The target is a DUF3885 domain-containing protein from Exiguobacterium.

Target sequence: MKLERYLQTEFQNVTLFEDSFVGKELSIRLELEKNLYQLKDGSDDINFDYFHSVYEKSIALFEDIFREEEQFYLVTHVRSELNFAQKTATKVFHHLKHKNDKYKMEYKKKVINEEEKIIQYAVLLPSKDALDYRMLIKAICNQDFKDLQPRLRHKYTYYPEVFFVNVDRNIILNIFDDRGCFVLFSDEDELNGFRNVYKDNIFDDTY

Starting nanobody (VHH) sequence: EVQLVESGGGVVQPGGSLRLSCVASRIIISEYPIAWYRQTPGNQRDWLATILYDDHTNYADSVKGRFTVSRDNAKNTVYLQMNSLRPEDTALYYCRDYRYDYWGQGTLVTVSS

Predicted starting complex, target first:
């Protein structure tokens, strides 16, 4: 199944290349940790209590959205200069547990301005057990703090964006960094149920 | 690719004030933690202050109460307001982006009578 056809069918004109979540009726932004900060008070030392909390909450959120035996696309957007010769594999796909899954990869290039492009890579996985999602999620959350491991940064590219597209529930999760995530739904009842469970973490962007 | 450019350094008397600017290009500064450091010859860079995405600020004890970091997202700029300057504040001042670990070239502050 092509990712593009799936998104067009189930999410009507949503693409992952643009502001896919901003202003959408059926999207929610969550703030992962509200009570701690990334650095220890009075220093530039990493506050590991903050990151431990962010890891636990983001992994728990993933597991709540991605249940047993549910298929999903692992999608990454890798931004670079137009003249950079991109390798086919990214560090994101190093987290696949079954190396043969990378041979099912879909690929799409989008030129975004006179100097830069985005390459979208997507792999359909049979379940969350096909992915070391715990380590991948930690790597996503670590992006703003170079001393944290694991990481996804390549020298000549921007830090990759990662999307998890549950094709059985029609839910899209984008953990964008340690601050939080967007969740996009196709069904208002799913959204309302989710809103009730995560009400304390909802980032209210009406302000 | 990404660049940070510091400005606003100069010569000032003890007790004086200066405002440093860090202008970012090719990144949106409100999405990144930004820090100020300073360096004297032969020494490591000393951390001074950090502003996080939610405008939460952290200060080193040596500057707390005298220095203030702030952000103007419309100008893609982070500021360091330095008050009650002392001769030991004489240094080359840098801003730093945490995500990509970019540094500017620095702006020189000299505090002398």
């Amino acid at each position: 199944m092509k990712l593009e056809r799936y998104l067009q069918t189930e999410f009507q004109n949503v693409t992952l290349f643009e502001d896919s979540f901003v202003g959408k009726e059926l999207s929610i932004r969550l703030e992962l940790e509200k009570n701690l900060y990334q650095l220890k008070d009075g220093s530039d030392d990493i506050n590991f209590d903050y990151f431990h909390s962010v890891y636990e909450k983001s992994i728990a959120l993933f597991e709540d959205i991605f249940r047993e035996e549910e298929q999903f696309y692992l999608v990454t957007h890798v931004r670079s200069e137009l003249n950079f010769a991109q390798k086919t594999a990214t560090k994101v796909f190093h987290h696949l547990k079954h190396k043969n899954d990378k041979y099912k990869m879909e690929y799409k290039k989008k030129v975004i301005n006179e100097e830069e492009k985005i390459i979208q890579y997507a792999v359909l996985l049979p379940s969350k057990d096909a992915l070391d999602y715990r380590m991948l999620i930690k790597a996503i959350c670590n992006q703003d703090f170079k001393d944290l491991q694991p990481r996804l940064r390549h020298k000549y590219t921007y830090y990759p964006e990662v999307f998890f597209v549950n094709v059985d529930r029609n839910i899209i999760l984008n953990i964008f960094d340690d601050r939080g995530c967007f969740v996009l739904f196709s069904d208002e009842d799913e959204l309302n149920g989710f809103r009730n469970v995560y009400k304390d973490n909802i980032f209210d962007d009406t302000y | 690719e990404v660049q940070l450019v510091e400005s606003g350094g100069g010569v000032v008397q003890p007790g004086g004030s200066l405002r440093l600017s860090c202008v970012a290009s090719r990144i949106i500064i409100s999405e990144y933690p930004i820090a100020w450091y300073r360096q004297t010859p032969g020494n490591q860079r000393d951390w001074l202050a950090t502003i996080l995405y939610d405008d939460h600020t952290n200060y080193a004890d040596s500057v707390k109460g005298r220095f203030t970091v702030s952000r103007d997202n419309a100008k893609n700029t982070v500021y360091l307001q330095m008050n009650s300057l002392r001769p030991e504040d004489t240094a080359l001042y840098y801003c730093r982006d945490y995500r990509y670990d970019y540094w500017g070239q620095g702006t020189l502050v000299t505090v002398s009578s």

All structures and binding outcomes here are computer predictions, not measurements.

## Design 1: T50Y, Y98N, D101A

The binder receives T50Y in CDR2 and Y98N and D101A in CDR3, and predicted binding is greatly reduced. In the parent, the best design so far, T50 rests against target L39, Y98 against target F145 and D101 against target K146. The variant enlarges the first side chain and shrinks the other two. It has no reliable modelled position on the target, so the loss cannot be traced to one contact. The starting sequence remains the parent.

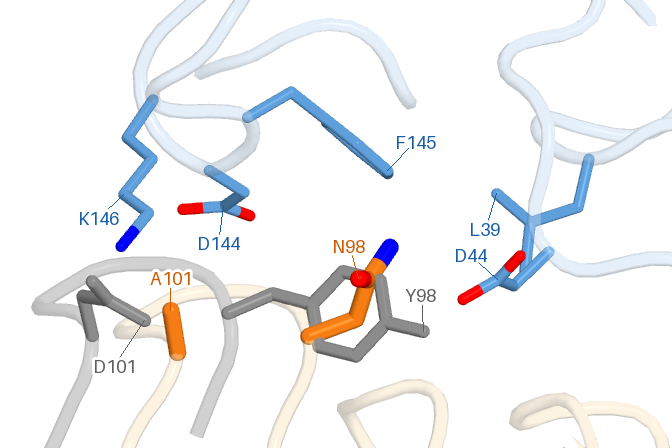
Y98N and D101A, with old side chains in gray, new ones in orange, and target L39, D44, D144, F145 and K146 in blue. In every panel, a dashed line is a polar contact in that particular model; only those that persist from model to model count as bonds in the text.

## Design 2: Y53K, R96Y, Y98E

Combining Y53K in CDR2 with R96Y and Y98E in CDR3 is predicted to be harmful. The parent's Y53 lies among target Q38, D144, D178 and R179 and hydrogen-bonds to both aspartates. The variant docks differently, with K53 forming a salt bridge to target E56 but approaching the target's positive R134 and K138. Neither Y96 nor E98 holds a steady contact. The new ion pair apparently cannot compensate for what is lost.

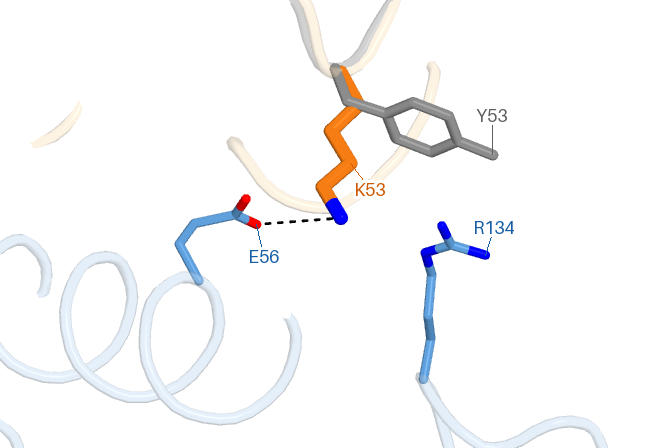
Y53K with target E56 and R134, the parent overlaid on the variant's pose.

## Design 3: Y53D, Y100M

With Y53D in CDR2 and Y100M in CDR3, predicted binding is sharply reduced. No dependable complex emerges. Aspartate removes the ring at 53 and would bring negative charge toward target D144 and D178, while methionine replaces a ring that lies against target R153 and Y158. Either change could be responsible.

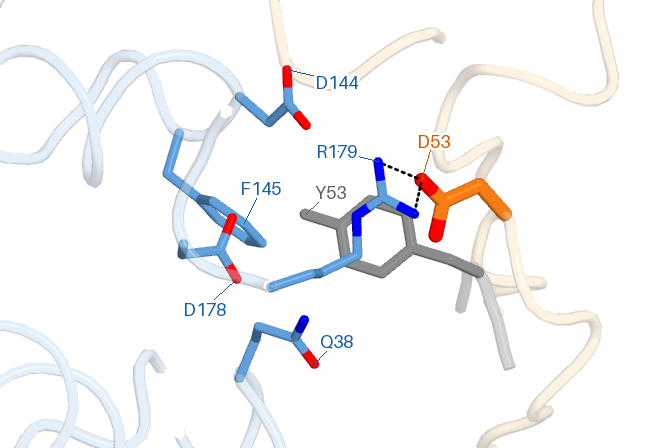
Y53D with target Q38, D144, F145, D178 and R179.

## Design 4: Y98N

On its own, Y98N leaves predicted binding essentially unchanged. The tyrosine's contact with target F145 gives way to glancing contacts with D144, F145 and K146, and binder R99 gains a backbone hydrogen bond to target R151, which may compensate. The loss in design 1 therefore seems to require T50Y, D101A or both. Y98N is not carried forward.

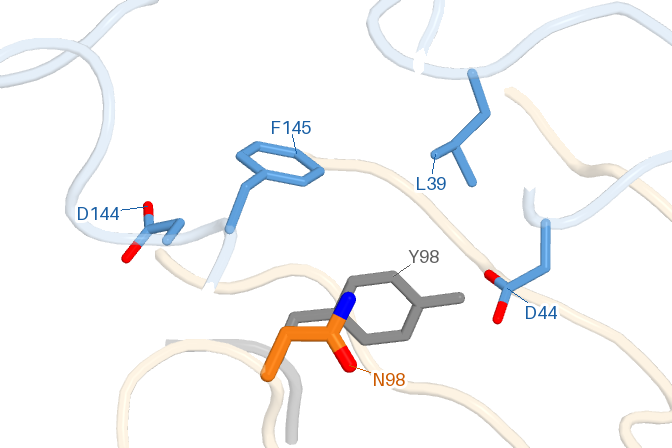
Y98N with target L39, D44, D144 and F145.

## Design 5: Y98V

At the same CDR3 position, Y98V is predicted to be very harmful. The ring beside target F145 is gone, and the binder can no longer be placed with confidence. Since asparagine is tolerated, losing the ring is not a sufficient explanation. Valine is nonpolar and branches next to the backbone, so it may distort the loop or suit the nearby target aspartates poorly.

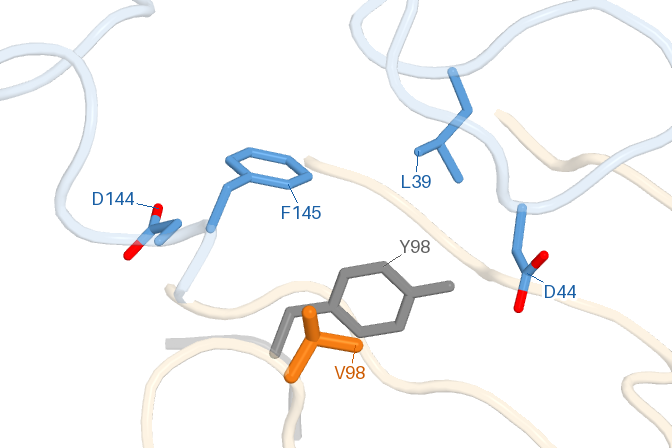
Y98V with target L39, D44, D144 and F145.

## Design 6: L52I, Y100V

Predicted binding is greatly reduced when L52I in CDR2 accompanies Y100V in CDR3. In the parent, L52 nestles against target Y37 and L39, and Y100 against target R153 and Y158. Isoleucine keeps leucine's volume but changes its shape, and valine lacks tyrosine's reach. With no trustworthy model of the complex, their effects remain unresolved.

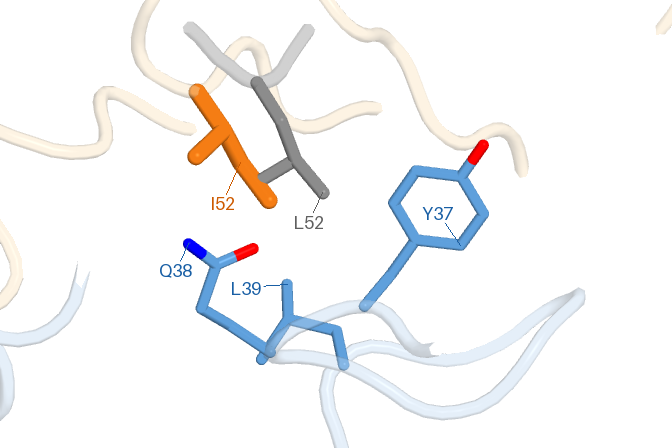
L52I with target Y37, Q38 and L39.

## Design 7: T50L, D54E

Two CDR2 substitutions, T50L and D54E, are together predicted to be very harmful. The variant finds no settled orientation. The parent's D54 only grazes target Y37, and glutamate preserves its charge, whereas T50 sits directly against target L39. Crowding by the larger leucine is thus plausible, though it is not tested alone.

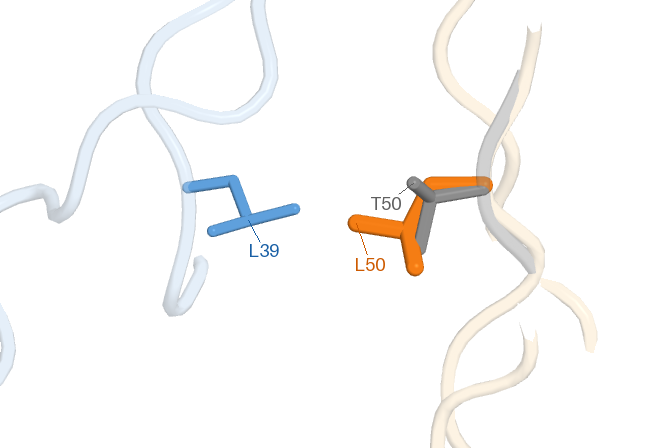
T50L with target L39, the variant overlaid on the parent's pose.

## Design 8: S30R, L52P

Pairing S30R in CDR1 with L52P in CDR2 strongly reduces predicted binding. The resulting complex is too uncertain to interpret, but the parent suggests two hazards. S30 lies at the edge of target R179, which could repel another arginine. Proline removes the leucine side chain that meets target Y37 and L39, and also constrains the backbone.

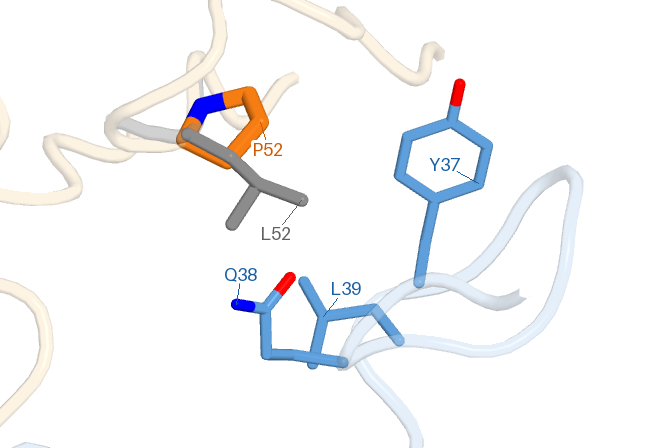
L52P with target Y37, Q38 and L39, the variant overlaid on the parent's pose.

## Design 9: D54F, H56E

CDR2 next takes D54F and H56E, and predicted binding is reduced. Where D54 only skims target Y37, F54 reaches target R179 and F203, and binder E56 keeps the histidine's contact with target Y37. Elsewhere, binder Y32, N58 and Y98 gain interactions, but R26 loses its salt bridge to target E115 and P33 parts from target D144. These mixed changes do not clearly explain the result.

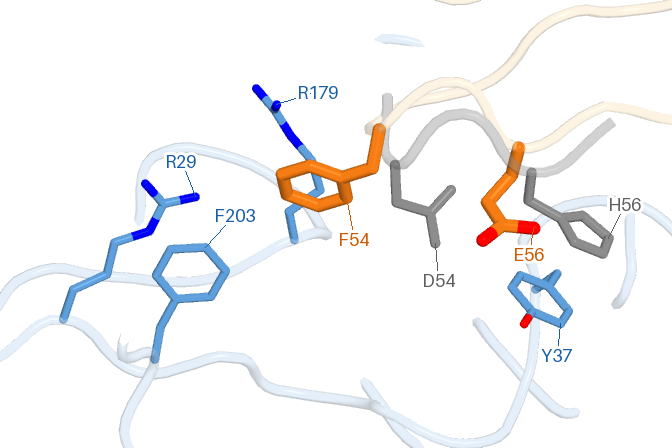
D54F and H56E with target R29, Y37, R179 and F203.

## Design 10: Y53E, Y100T

The combination of Y53E and Y100T is predicted to be very harmful. As in design 3, two interface rings disappear and no reliable docking remains. Glutamate would face the acidic target residues D144 and D178, and threonine may be too short to reach target R153 and Y158. The starting sequence is still the parent.

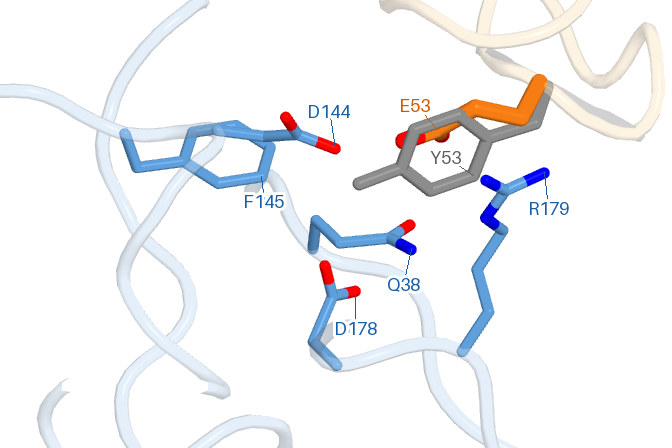
Y53E with target Q38, D144, D178 and R179, the variant overlaid on the parent's pose.

## Design 11: P33V, Y53F

With P33V in CDR1 and Y53F in CDR2, predicted binding is improved. V33 keeps proline's contact with target F145 but not with D144. F53 gives up the hydrogen bonds to target D144 and D178, yet stays against Q38, D144 and R179, which suggests that the hydroxyl is dispensable. In CDR3, R99 gains a backbone hydrogen bond to target R151, and Y100 bonds to the backbone of target Y159. Neither substitution can be credited alone, and both enter the new parent.

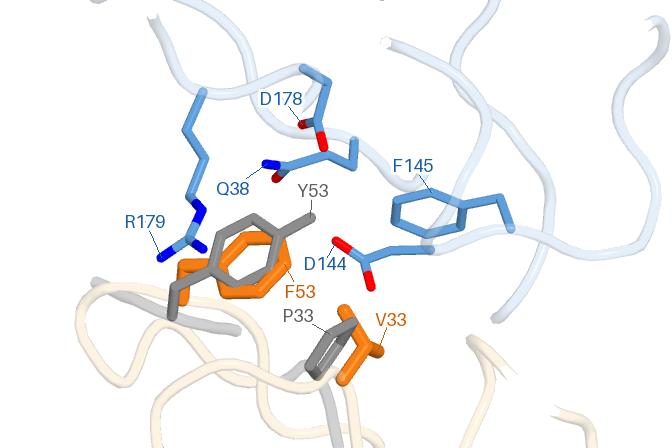
Y53F and P33V with target Q38, D144, F145, D178 and R179.

## Design 12: R99K

The single CDR3 substitution R99K is predicted to be helpful. Lysine retains the salt bridge to target D144 and the backbone hydrogen bond to R151. It adds a hydrogen bond to target Q143, a contact with Y159 and a backbone-to-backbone bond with D144, and the arginine's close approach to target R179 disappears. Nearby, binder Y98 reaches target L39, while Y100 leaves target R153. The slimmer cation probably fits this site with less repulsion, and it is carried forward.

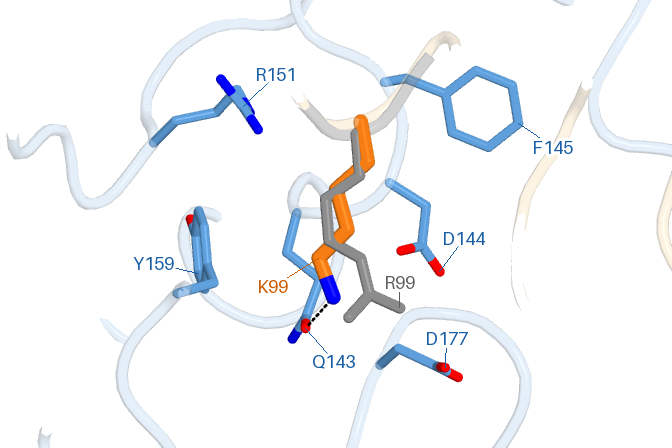
R99K with target Q143, D144, R151, Y159 and D177.

## Design 13: E31D, Y98M

Predicted binding is reduced by E31D in CDR1 together with Y98M in CDR3. Binder residue 31 remains peripheral, brushing target R179 and now D144. M98 preserves the backbone hydrogen bond with target K146 but loses the ring's contacts with L39 and F145, and binder D54 comes near the target's like-charged E31. A flexible, nonpolar chain may suit position 98 poorly, although it is not isolated here. Neither substitution is kept.

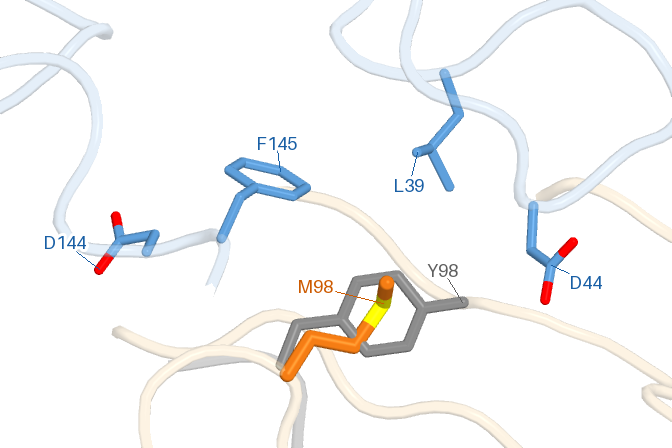
Y98M with target L39, D44, D144 and F145.

## Design 14: Y100F, D101G

The adjacent CDR3 substitutions Y100F and D101G improve predicted binding. F100 exchanges a hydrogen bond to the backbone of target Y159 for contact with R153, whose flat guanidinium group is a good partner for a ring. G101 gives up a salt bridge to target K146 and now scarcely reaches it. Binder F53 gains contact with target F145, while K99 loses its hydrogen bond to target Q143 and its contact with Y159. Better seating of the rings, perhaps allowed by glycine's flexibility, may outweigh these losses. This design becomes the parent.

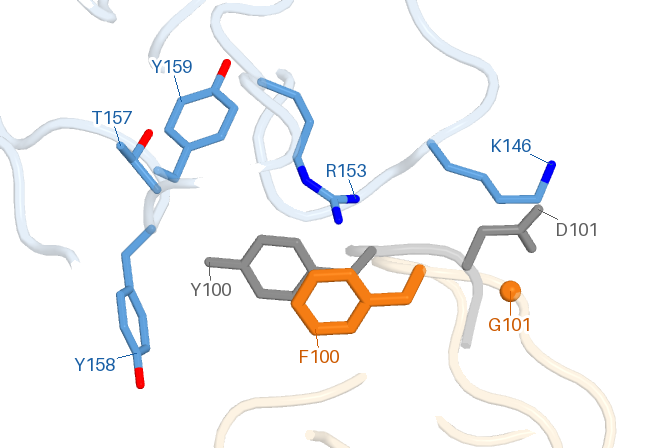
Y100F and D101G with target K146, R153, T157, Y158 and Y159.

## Design 15: L52T, F53A

Introducing L52T and F53A into CDR2 is predicted to be very harmful. The parent's L52 covers target Y37 and L39, and F53 spans target Q38, D144, F145 and R179. Shrinking both probably removes too much buried surface, and the variant cannot be reliably positioned. The parent is retained.

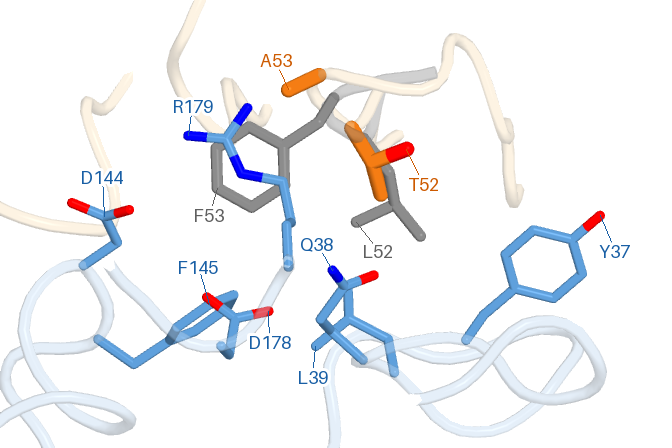
F53A and L52T with target Y37, Q38, L39, D144, F145 and R179, the variant overlaid on the parent's pose.

## Design 16: R96Y, Y98H, Y102F

When CDR3 receives R96Y, Y98H and Y102F, predicted binding is improved. Y96 only skirts target K146 but removes a positive charge from beside it. H98 keeps the contact with target F145 and the backbone bond with K146, and trades contact with L39 for a hydrogen bond to D44. Binder T50 and framework Y37 also gain hydrogen bonds to target D44. F102, like the tyrosine before it, hardly meets target R153. Less repulsion and a better-bonded carboxylate could both contribute, and all three substitutions are carried forward.

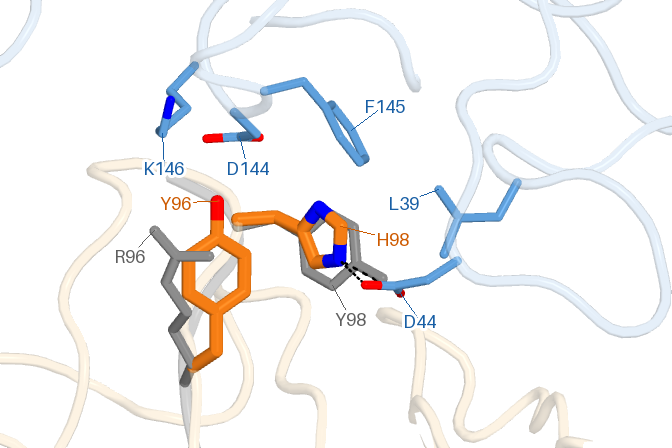
Y98H and R96Y with target L39, D44, D144, F145 and K146.

## Design 17: T50D, G101S

With T50D in CDR2 and G101S in CDR3, predicted binding is greatly reduced. The parent's T50 touches target L39 and hydrogen-bonds to D44, so aspartate would set two carboxylates side by side. Serine at 101, on the fringe of target K146, may restrict a loop shape that glycine permits. No credible complex is available to distinguish these effects, and the parent stands.

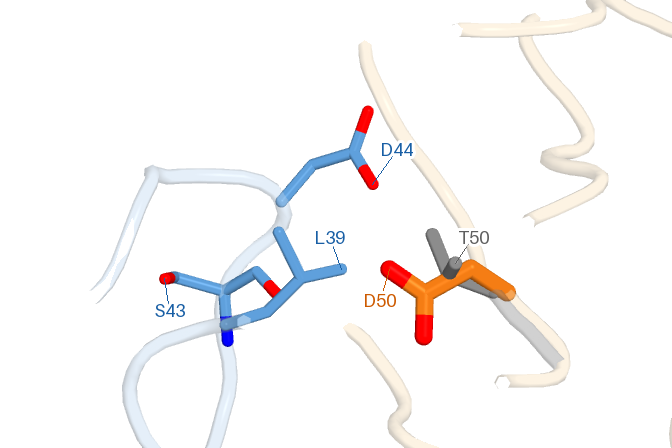
T50D with target L39, S43 and D44, the variant overlaid on the parent's pose.

## What the target asks of a binder

Design 16 is the best overall, with predicted binding greatly improved over the start. It carries P33V, Y53F, R96Y, Y98H, R99K, Y100F, D101G and Y102F.

Final sequence: EVQLVESGGGVVQPGGSLRLSCVASRIIISEYVIAWYRQTPGNQRDWLATILFDDHTNYADSVKGRFTVSRDNAKNTVYLQMNSLRPEDTALYYCYDHKFGFWGQGTLVTVSS

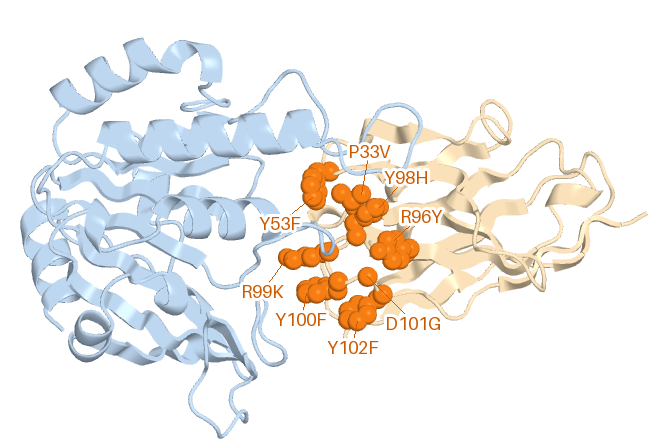
The final complex, with the target in pale blue, the binder in pale orange and side chains that differ from the start as orange spheres.

The predictions favor a binder that grips two mostly loop regions of the target, Y37 to D44 and Q143 to R153. Against the first, binder W47, L52 and H56 supply close packing, and N58 hydrogen-bonds to the target backbone. Binder Y37, T50 and H98 surround target D44 with hydrogen-bond partners. Position 98 seems to suit a flat side chain with a polar group, such as histidine, tyrosine or asparagine.

Against the second region, the predictions favor lysine at binder position 99 to pair with target D144, the only improvement isolated to one substitution. Combined substitutions support a compact nonpolar residue at 33 against target F145, phenylalanine at 100 against target R153, and a neutral residue at 96 and glycine at 101 near target K146. An aromatic ring at binder position 53 bridges the two regions.

The predictions disfavor valine at binder position 98. With less certainty, because these changes occur only in combination, they also argue against bulky or acidic residues at 50, replacing the leucine at 52, and removing the ring at 53 or 100.